# Designing a minibinder against a RiboL-PSP-HEPN domain-containing protein

How can a small protein grip a surface where greasy side chains lie among charged ones? It has to cover the hydrophobic groups without stranding the charges away from water or a partner. This site on a RiboL-PSP-HEPN domain-containing protein from Burkholderiales posed that problem for a 63-residue minibinder.

Target sequence: MDVAHFLNERLGFIRQLYATSAAPFVERQRLIENEEEPFVPPYAEDGEPPFLTEWQEAQDSIDVLGHACLCLLTSGLQAYLQTRHILHGPELTDVERKNVFRHGWVRGYNRIFTEAFGIPFADGPVSIDALEDIVLARNSIQHQLSITSVRAAHADRKPGQARSFFLSDREVELLDRLDPEAMKWVMPPAVHVDQAKLEVTLDTVARFVTWLDGAISAKFSREV

Starting binder: MSRKERRAKLKKERLPTVAPYDNFFRGELEKVGREKGRYSAEYFTIVIELHMVDEARRAVLAL

The binder's first helix lay against the target's Leu174, Leu178 and Ala182 to Met187. Its connecting loop met an acidic, proline-rich stretch around target Glu45 and Pro49, and its second helix reached from target Leu52 and Trp55 to Trp185.

All structures and binding effects here were computed from models, not measured. Each trial mutated the baseline, meaning the best binder so far, and was compared with it.

## Trial 1: Phe25Tyr and Ala41Arg

Phe25, in the first helix, rested on target Leu174 and Met187, while Ala41, in the loop, grazed target Glu33 and Trp55. With tyrosine and arginine in their places, predicted binding was weaker.

Tyr25 kept the same partners, and Arg41 gained a salt bridge to target Glu33 and a hydrogen bond to target Gln29. A hydroxyl among hydrophobic groups may have been costly, and binder Val60 lost target Trp185. Extra polar contacts did not guarantee improvement.

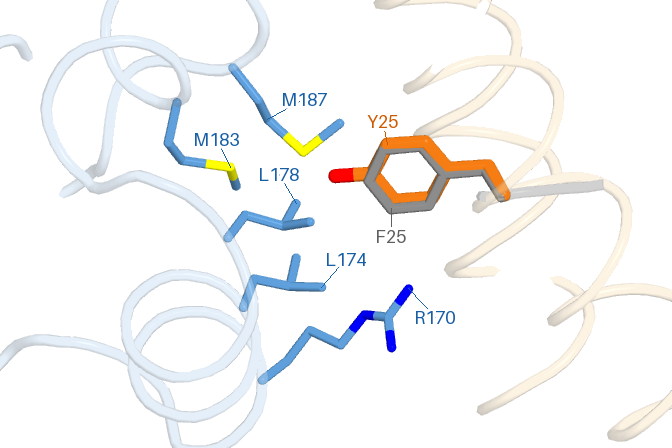
Phe25Tyr near target Leu174 and Met187, with the old side chain gray, the new one orange and target residues blue. Each close-up shows one of several predicted models, with close polar atoms joined by dashes; some don't hold up in repeat predictions, and the text doesn't count them.

## Trial 2: Tyr43Glu, Glu49Val and Val53Trp

In the second helix, Tyr43 touched target Pro49, Glu49 paired with target Arg170 and touched Met187, and Val53 brushed target Val186 and Met187. The triple mutant was a far poorer predicted binder.

It could not be placed reliably on the target. Added charge near an acidic loop, a deleted salt bridge and a bulky tryptophan were all plausible causes.

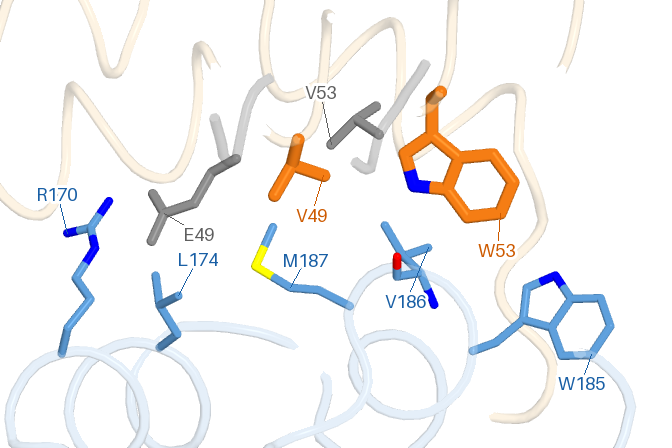
Glu49Val and Val53Trp overlaid on the earlier pose, near target Arg170, Val186 and Met187.

## Trial 3: Tyr21Phe and Val47Leu

Tyr21, in the first helix, lay against target Leu178, Ala182 and Met183, and Val47, in the second, against target Glu48 and Leu52. Predicted affinity increased, and both mutations entered the baseline.

Phe21 additionally reached target Val186, and Leu47 reached target Pro49. Removing a hydroxyl from a greasy patch and lengthening an aliphatic side chain could each have improved the fit, although binder Glu28 lost its salt bridge to target Arg177.

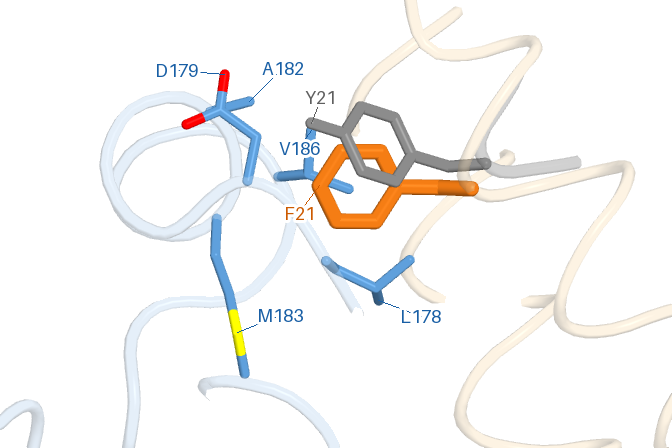
Tyr21Phe among target Leu178, Ala182, Met183 and Val186.

## Trial 4: Tyr43Trp and Glu49Asn

This trial enlarged the ring touching target Pro49 and neutralized the glutamate paired with target Arg170. The result was a poorer predicted binder.

Trp43 found no new partner, while Asn49 kept target Met187 but lost the salt bridge, a likely cost. The first helix's contacts with target Trp185 also rearranged.

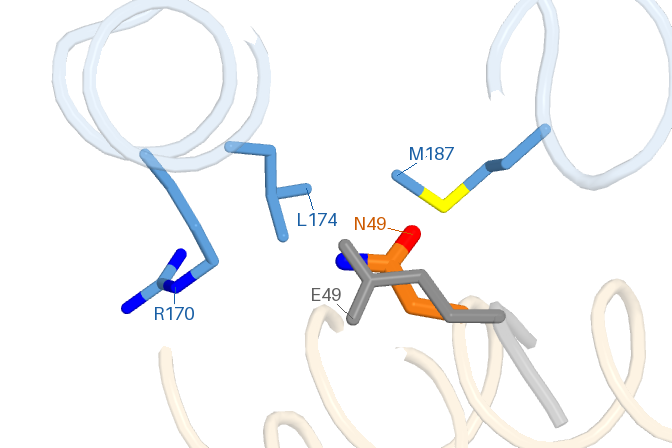
Glu49Asn beside target Arg170, Leu174 and Met187.

## Trial 5: Ser40Asn, Ala41Lys and Ala56Tyr

Loop residues Ser40 and Ala41 skimmed target Glu33, with Ala41 also near Trp55. Ala56, in the second helix, touched target Val186. Predicted binding was essentially unchanged, so the baseline stayed.

Lys41 leaned on target Trp55 and Tyr56 added target Trp185, while Asn40 remained marginal. These positions seemed to have room for larger side chains without clearly benefiting.

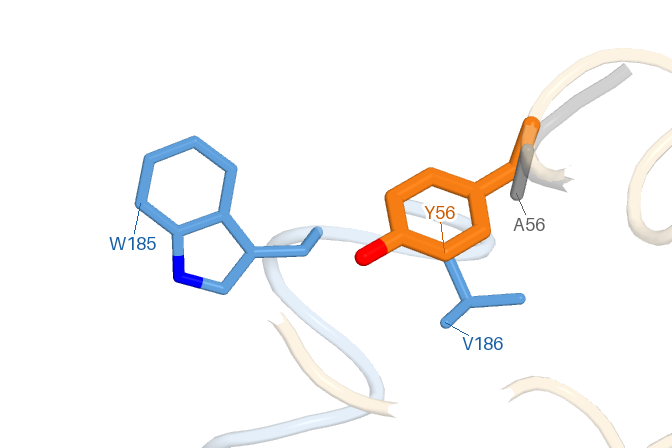
Ala56Tyr beside target Trp185 and Val186.

## Trial 6: Phe21Asp, Glu49Asp and Val53Ala

Phe21 filled the patch around target Met183, Glu49 paired with target Arg170, and Val53 lay at the edge of target Val186. When all three were shortened, predicted affinity decreased sharply.

Asp21 and Ala53 made no lasting contacts, and Asp49 kept the salt bridge but lost target Met187. Putting a carboxylate where a ring had covered hydrophobic surface was probably the main penalty.

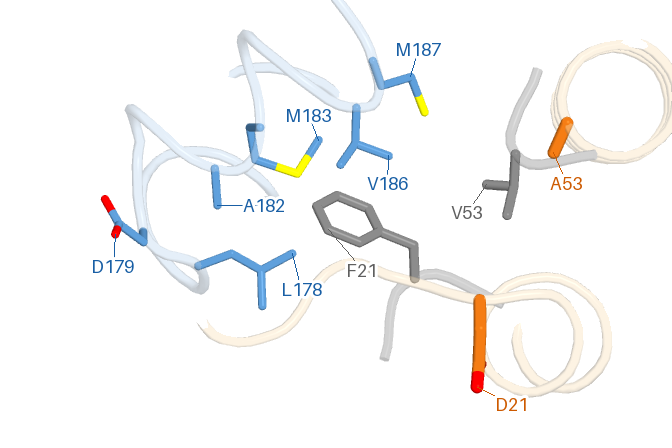
Phe21Asp and Val53Ala near target Leu178, Met183, Val186 and Met187.

## Trial 7: Tyr39Pro and Ala41Val

Tyr39, in the loop, nestled among target Glu33, Glu35, Pro41, Pro49 and Pro50 and hydrogen-bonded to Glu45. Ala41 only grazed the target. Predicted binding became much weaker.

No dependable bound arrangement emerged. Proline could supply neither the broad ring nor the hydroxyl, and may have distorted the loop, though the valine could also have contributed.

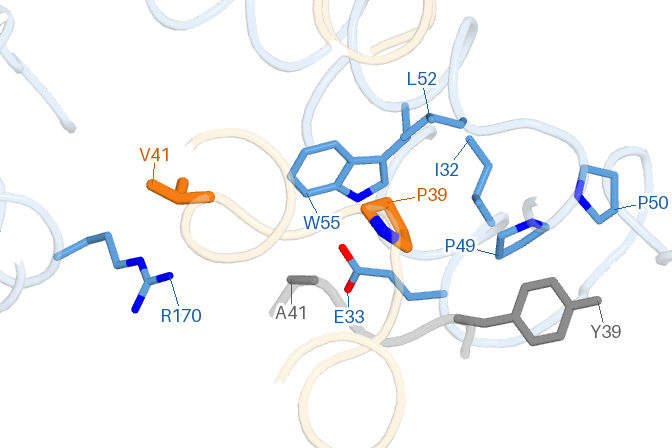
Tyr39Pro and Ala41Val overlaid on the earlier pose, near target Glu33, Pro49, Pro50 and Trp55.

## Trial 8: Pro16Ala and Ile46Thr

Pro16, in the first helix, contacted target Ala182 and Trp185, while Ile46, in the second, just reached target Arg170. Predicted affinity held about level, and neither mutation was kept.

Ala16 disengaged and Thr46 stayed peripheral. Binder Thr17 took over both of the proline's partners, which may have compensated.

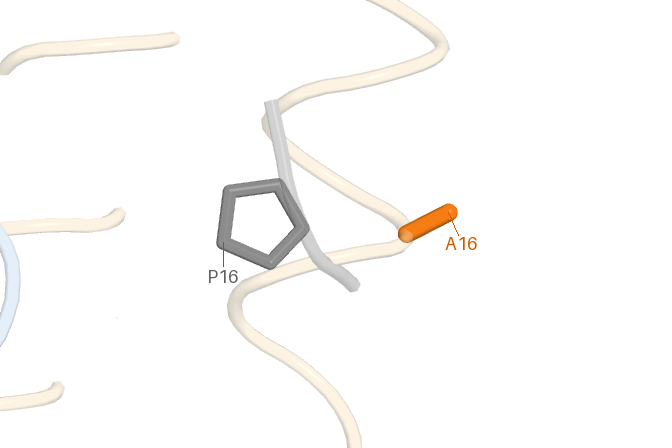
Pro16Ala with the old binder overlaid on the new pose, and no target residue close enough to draw.

## Trial 9: Pro16Asn and Val53Arg

The same proline, beside target Ala182 and Trp185, was changed along with Val53, which bordered target Val186 and Met187. This variant was a poorer predicted binder.

Asn16 made no steady contact, and Arg53 only brushed Val186. Since losing the proline had been tolerated before, a charge beside hydrophobic residues, or asparagine itself, was the likelier problem.

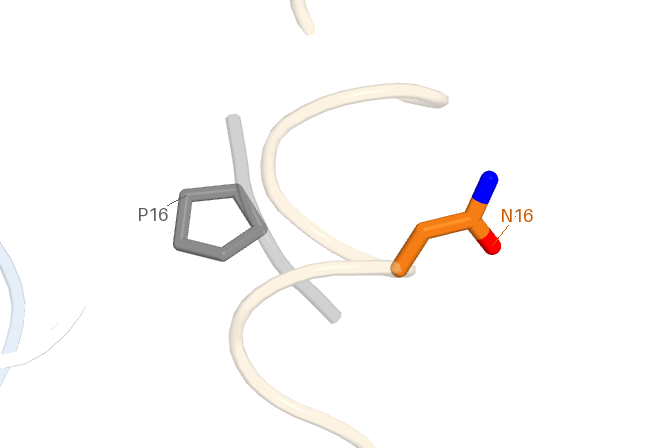
Pro16Asn with the old binder overlaid on the new pose, and no target residue within drawing range.

## Trial 10: Glu28Gln, Phe44Val and Leu47Tyr

Glu28, in the first helix, paired with target Arg170, close to the like-charged Glu173. In the second helix, Phe44 sat among target Ile32, Pro49, Leu52 and Trp55, and Leu47 touched target Glu48, Pro49 and Leu52. Predicted affinity decreased greatly.

Tyr47 kept its partners, but Gln28 disengaged and Val44 no longer reached Ile32 or Leu52. Binder Arg38 also lost its pairing with target Glu45. An underfilled pocket and missing salt bridges probably acted together.

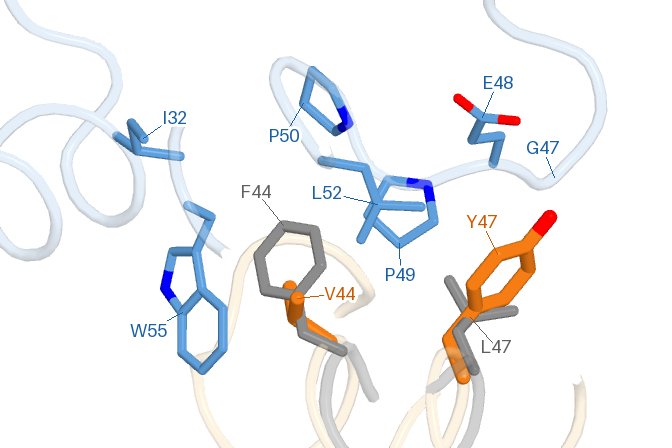
Phe44Val and Leu47Tyr near target Ile32, Pro49, Leu52 and Trp55.

## Trial 11: Arg38Thr and Tyr39Val

In the loop, Arg38 formed a salt bridge with target Glu45, hydrogen-bonded to the Gly47 backbone and touched Pro49. Tyr39 lay among the neighboring target prolines. Replacing both gave a much poorer predicted binder.

Its position on the target was unresolved. Short, branched side chains presumably could not reproduce the pair's reach or charge.

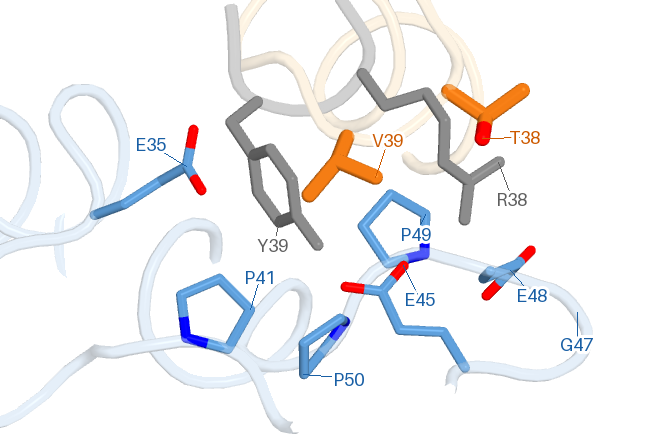
Arg38Thr and Tyr39Val overlaid on the earlier pose, near target Glu45, Gly47, Pro49 and Pro50.

## Trial 12: Val18Thr, Pro20Phe and Phe25Leu

Along the first helix, Val18 grazed target Val186, Pro20 had no regular partner, and Phe25 touched target Leu174 and Met187. Predicted binding was stronger, and all three mutations joined the baseline.

Thr18 met target Trp185, Phe20 covered target Leu178, and Leu25 kept only Met187. Binder Arg14 and Thr17 replaced Leu15 and Pro16 against Trp185, while Phe21 gained target Met187. The helix apparently settled differently, but no single mutation could be credited.

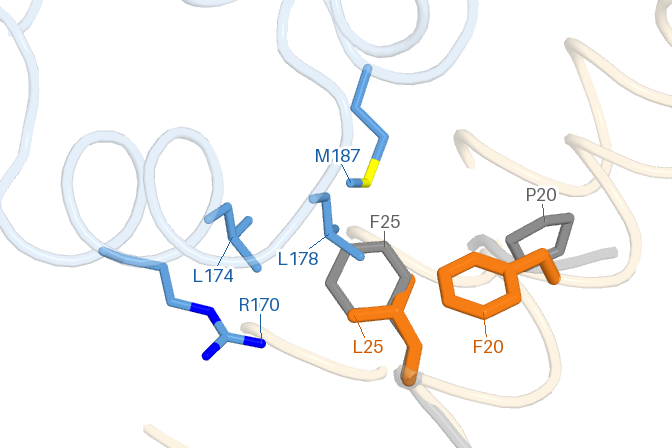
Pro20Phe and Phe25Leu near target Leu174, Leu178 and Met187.

## Trial 13: Phe24Met, Phe44Tyr and Ile48Ala

Phe24, in the first helix, lay on target Arg177 and Leu178. Phe44 occupied the pocket by target Ile32, and nearby Ile48 touched target Leu52, Trp55 and Gln56. Predicted affinity scarcely moved, leaving the baseline in place.

Met24 kept Leu178, Tyr44 kept all the ring's partners, and Ala48 almost withdrew. Preserving the aromatic ring may have mattered more than its neighbor's bulk.

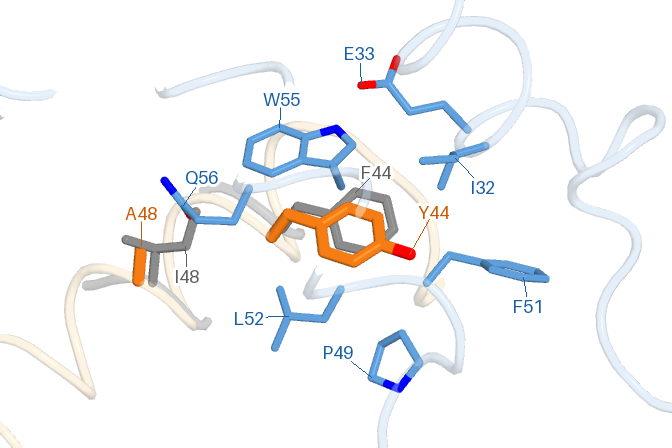
Phe44Tyr and Ile48Ala near target Ile32, Leu52, Trp55 and Gln56.

## Trial 14: Phe21Leu and Ile46Glu

Phe21 now contacted target Leu178, Ala182, Met183, Val186 and Met187, whereas Ile46 only skimmed target Arg170. Predicted binding was far weaker.

The model settled on no trustworthy complex. Leucine may have been too small to replace the ring, although the new glutamate's effect was not separated.

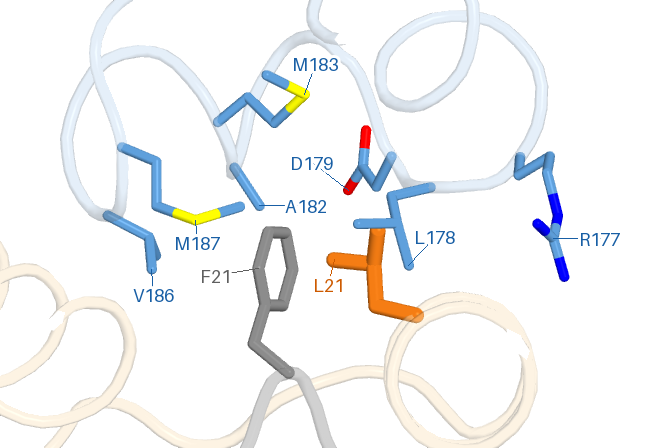
Phe21Leu overlaid on the earlier pose, among target Leu178, Met183, Val186 and Met187.

## Trial 15: Phe21Asp and Met52Leu

The same ring was removed from the patch around target Met183, while Met52, in the second helix, was changed where it touched target Arg151 and Met187. Predicted affinity decreased steeply.

Asp21 again found no partner, and Leu52 kept only Met187. Binder Thr17, Thr18 and Leu25 also lost contacts, suggesting that Phe21 had helped seat the whole helix.

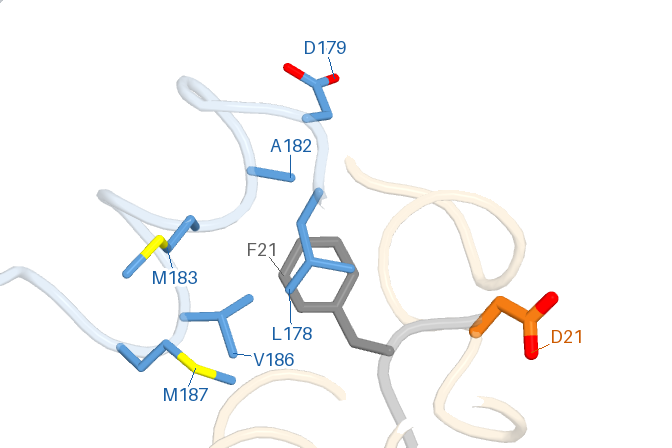
Phe21Asp near target Leu178, Ala182, Met183 and Val186.

## Trial 16: Phe21Met, Phe24Tyr and Phe44Ile

These phenylalanines faced the target's Met183 patch, its Arg177 and Leu178, and its Trp55 pocket, respectively. The mutant was a considerably poorer predicted binder.

No convincing placement was found. Positions 21 and 44 remained hydrophobic, so the loss of flat rings was a plausible cause, though Tyr24 might have contributed.

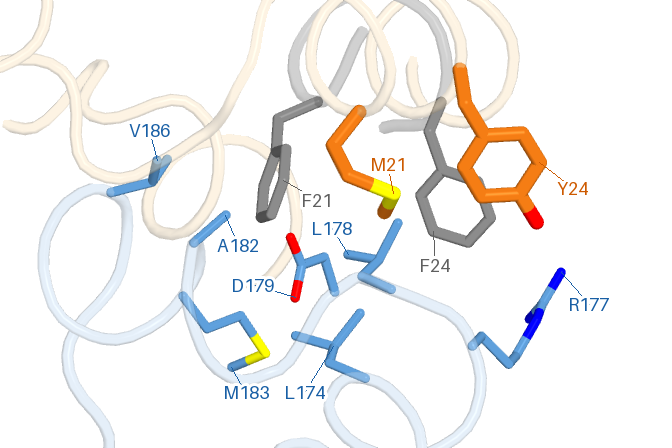
Phe21Met and Phe24Tyr overlaid on the earlier pose, near target Arg177, Leu178 and Met183.

## Trial 17: Phe24Asp and Arg38Tyr

Phe24 covered target Arg177 and Leu178, and Arg38 engaged target Glu45, Gly47 and Pro49. With both replaced, predicted binding was much weaker.

The complex could not be modelled with confidence. Aspartate would cover Leu178 poorly, and tyrosine could not form the salt bridge, so either might have been responsible.

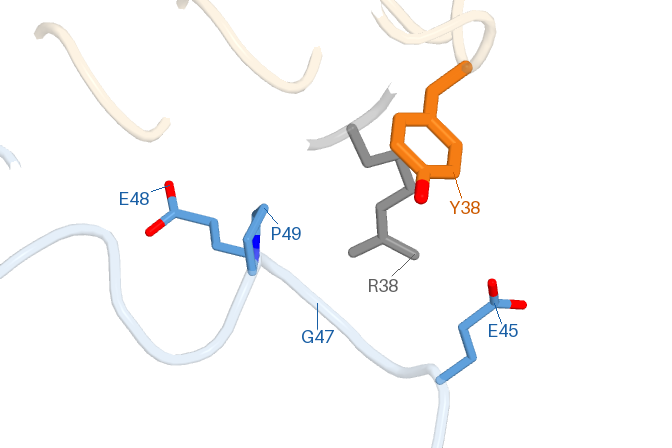
Arg38Tyr overlaid on the earlier pose, near target Glu45, Gly47, Glu48 and Pro49.

## The final design

The best design came from trial 12 and carried Val18Thr, Pro20Phe, Tyr21Phe, Phe25Leu and Val47Leu. It was a far better predicted binder than the start, with a confidently modelled interface.

Final binder: MSRKERRAKLKKERLPTTAFFDNFLRGELEKVGREKGRYSAEYFTILIELHMVDEARRAVLAL

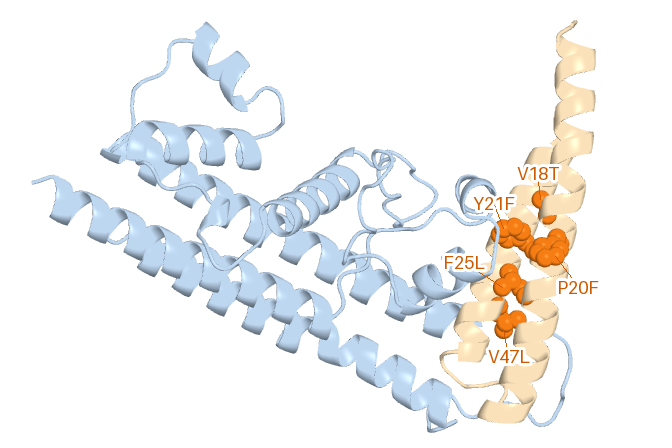
The whole final complex, with the target pale blue, the binder pale orange and side chains that differ from the start as orange spheres.

## What this target wants from a binder

The predictions favored two aromatic anchors: phenylalanine at binder position 21, against the target patch from Leu178 to Met187, and phenylalanine or tyrosine at 44, between target Ile32, Pro49, Leu52 and Trp55. Hydrophobic side chains at binder positions 20, 24, 25 and 47 supported them, while residues 14, 17 and 18 covered target Trp185.

They also favored keeping binder Arg38 and Tyr39 against the acidic, proline-rich loop, and binder Glu28 and Glu49 near target Arg170.

Changes to avoid, by these predictions, were replacing either anchor with a non-aromatic residue, shortening the loop pair and placing charges against the hydrophobic patch. Because mutations always came in groups, each preference remained an inference.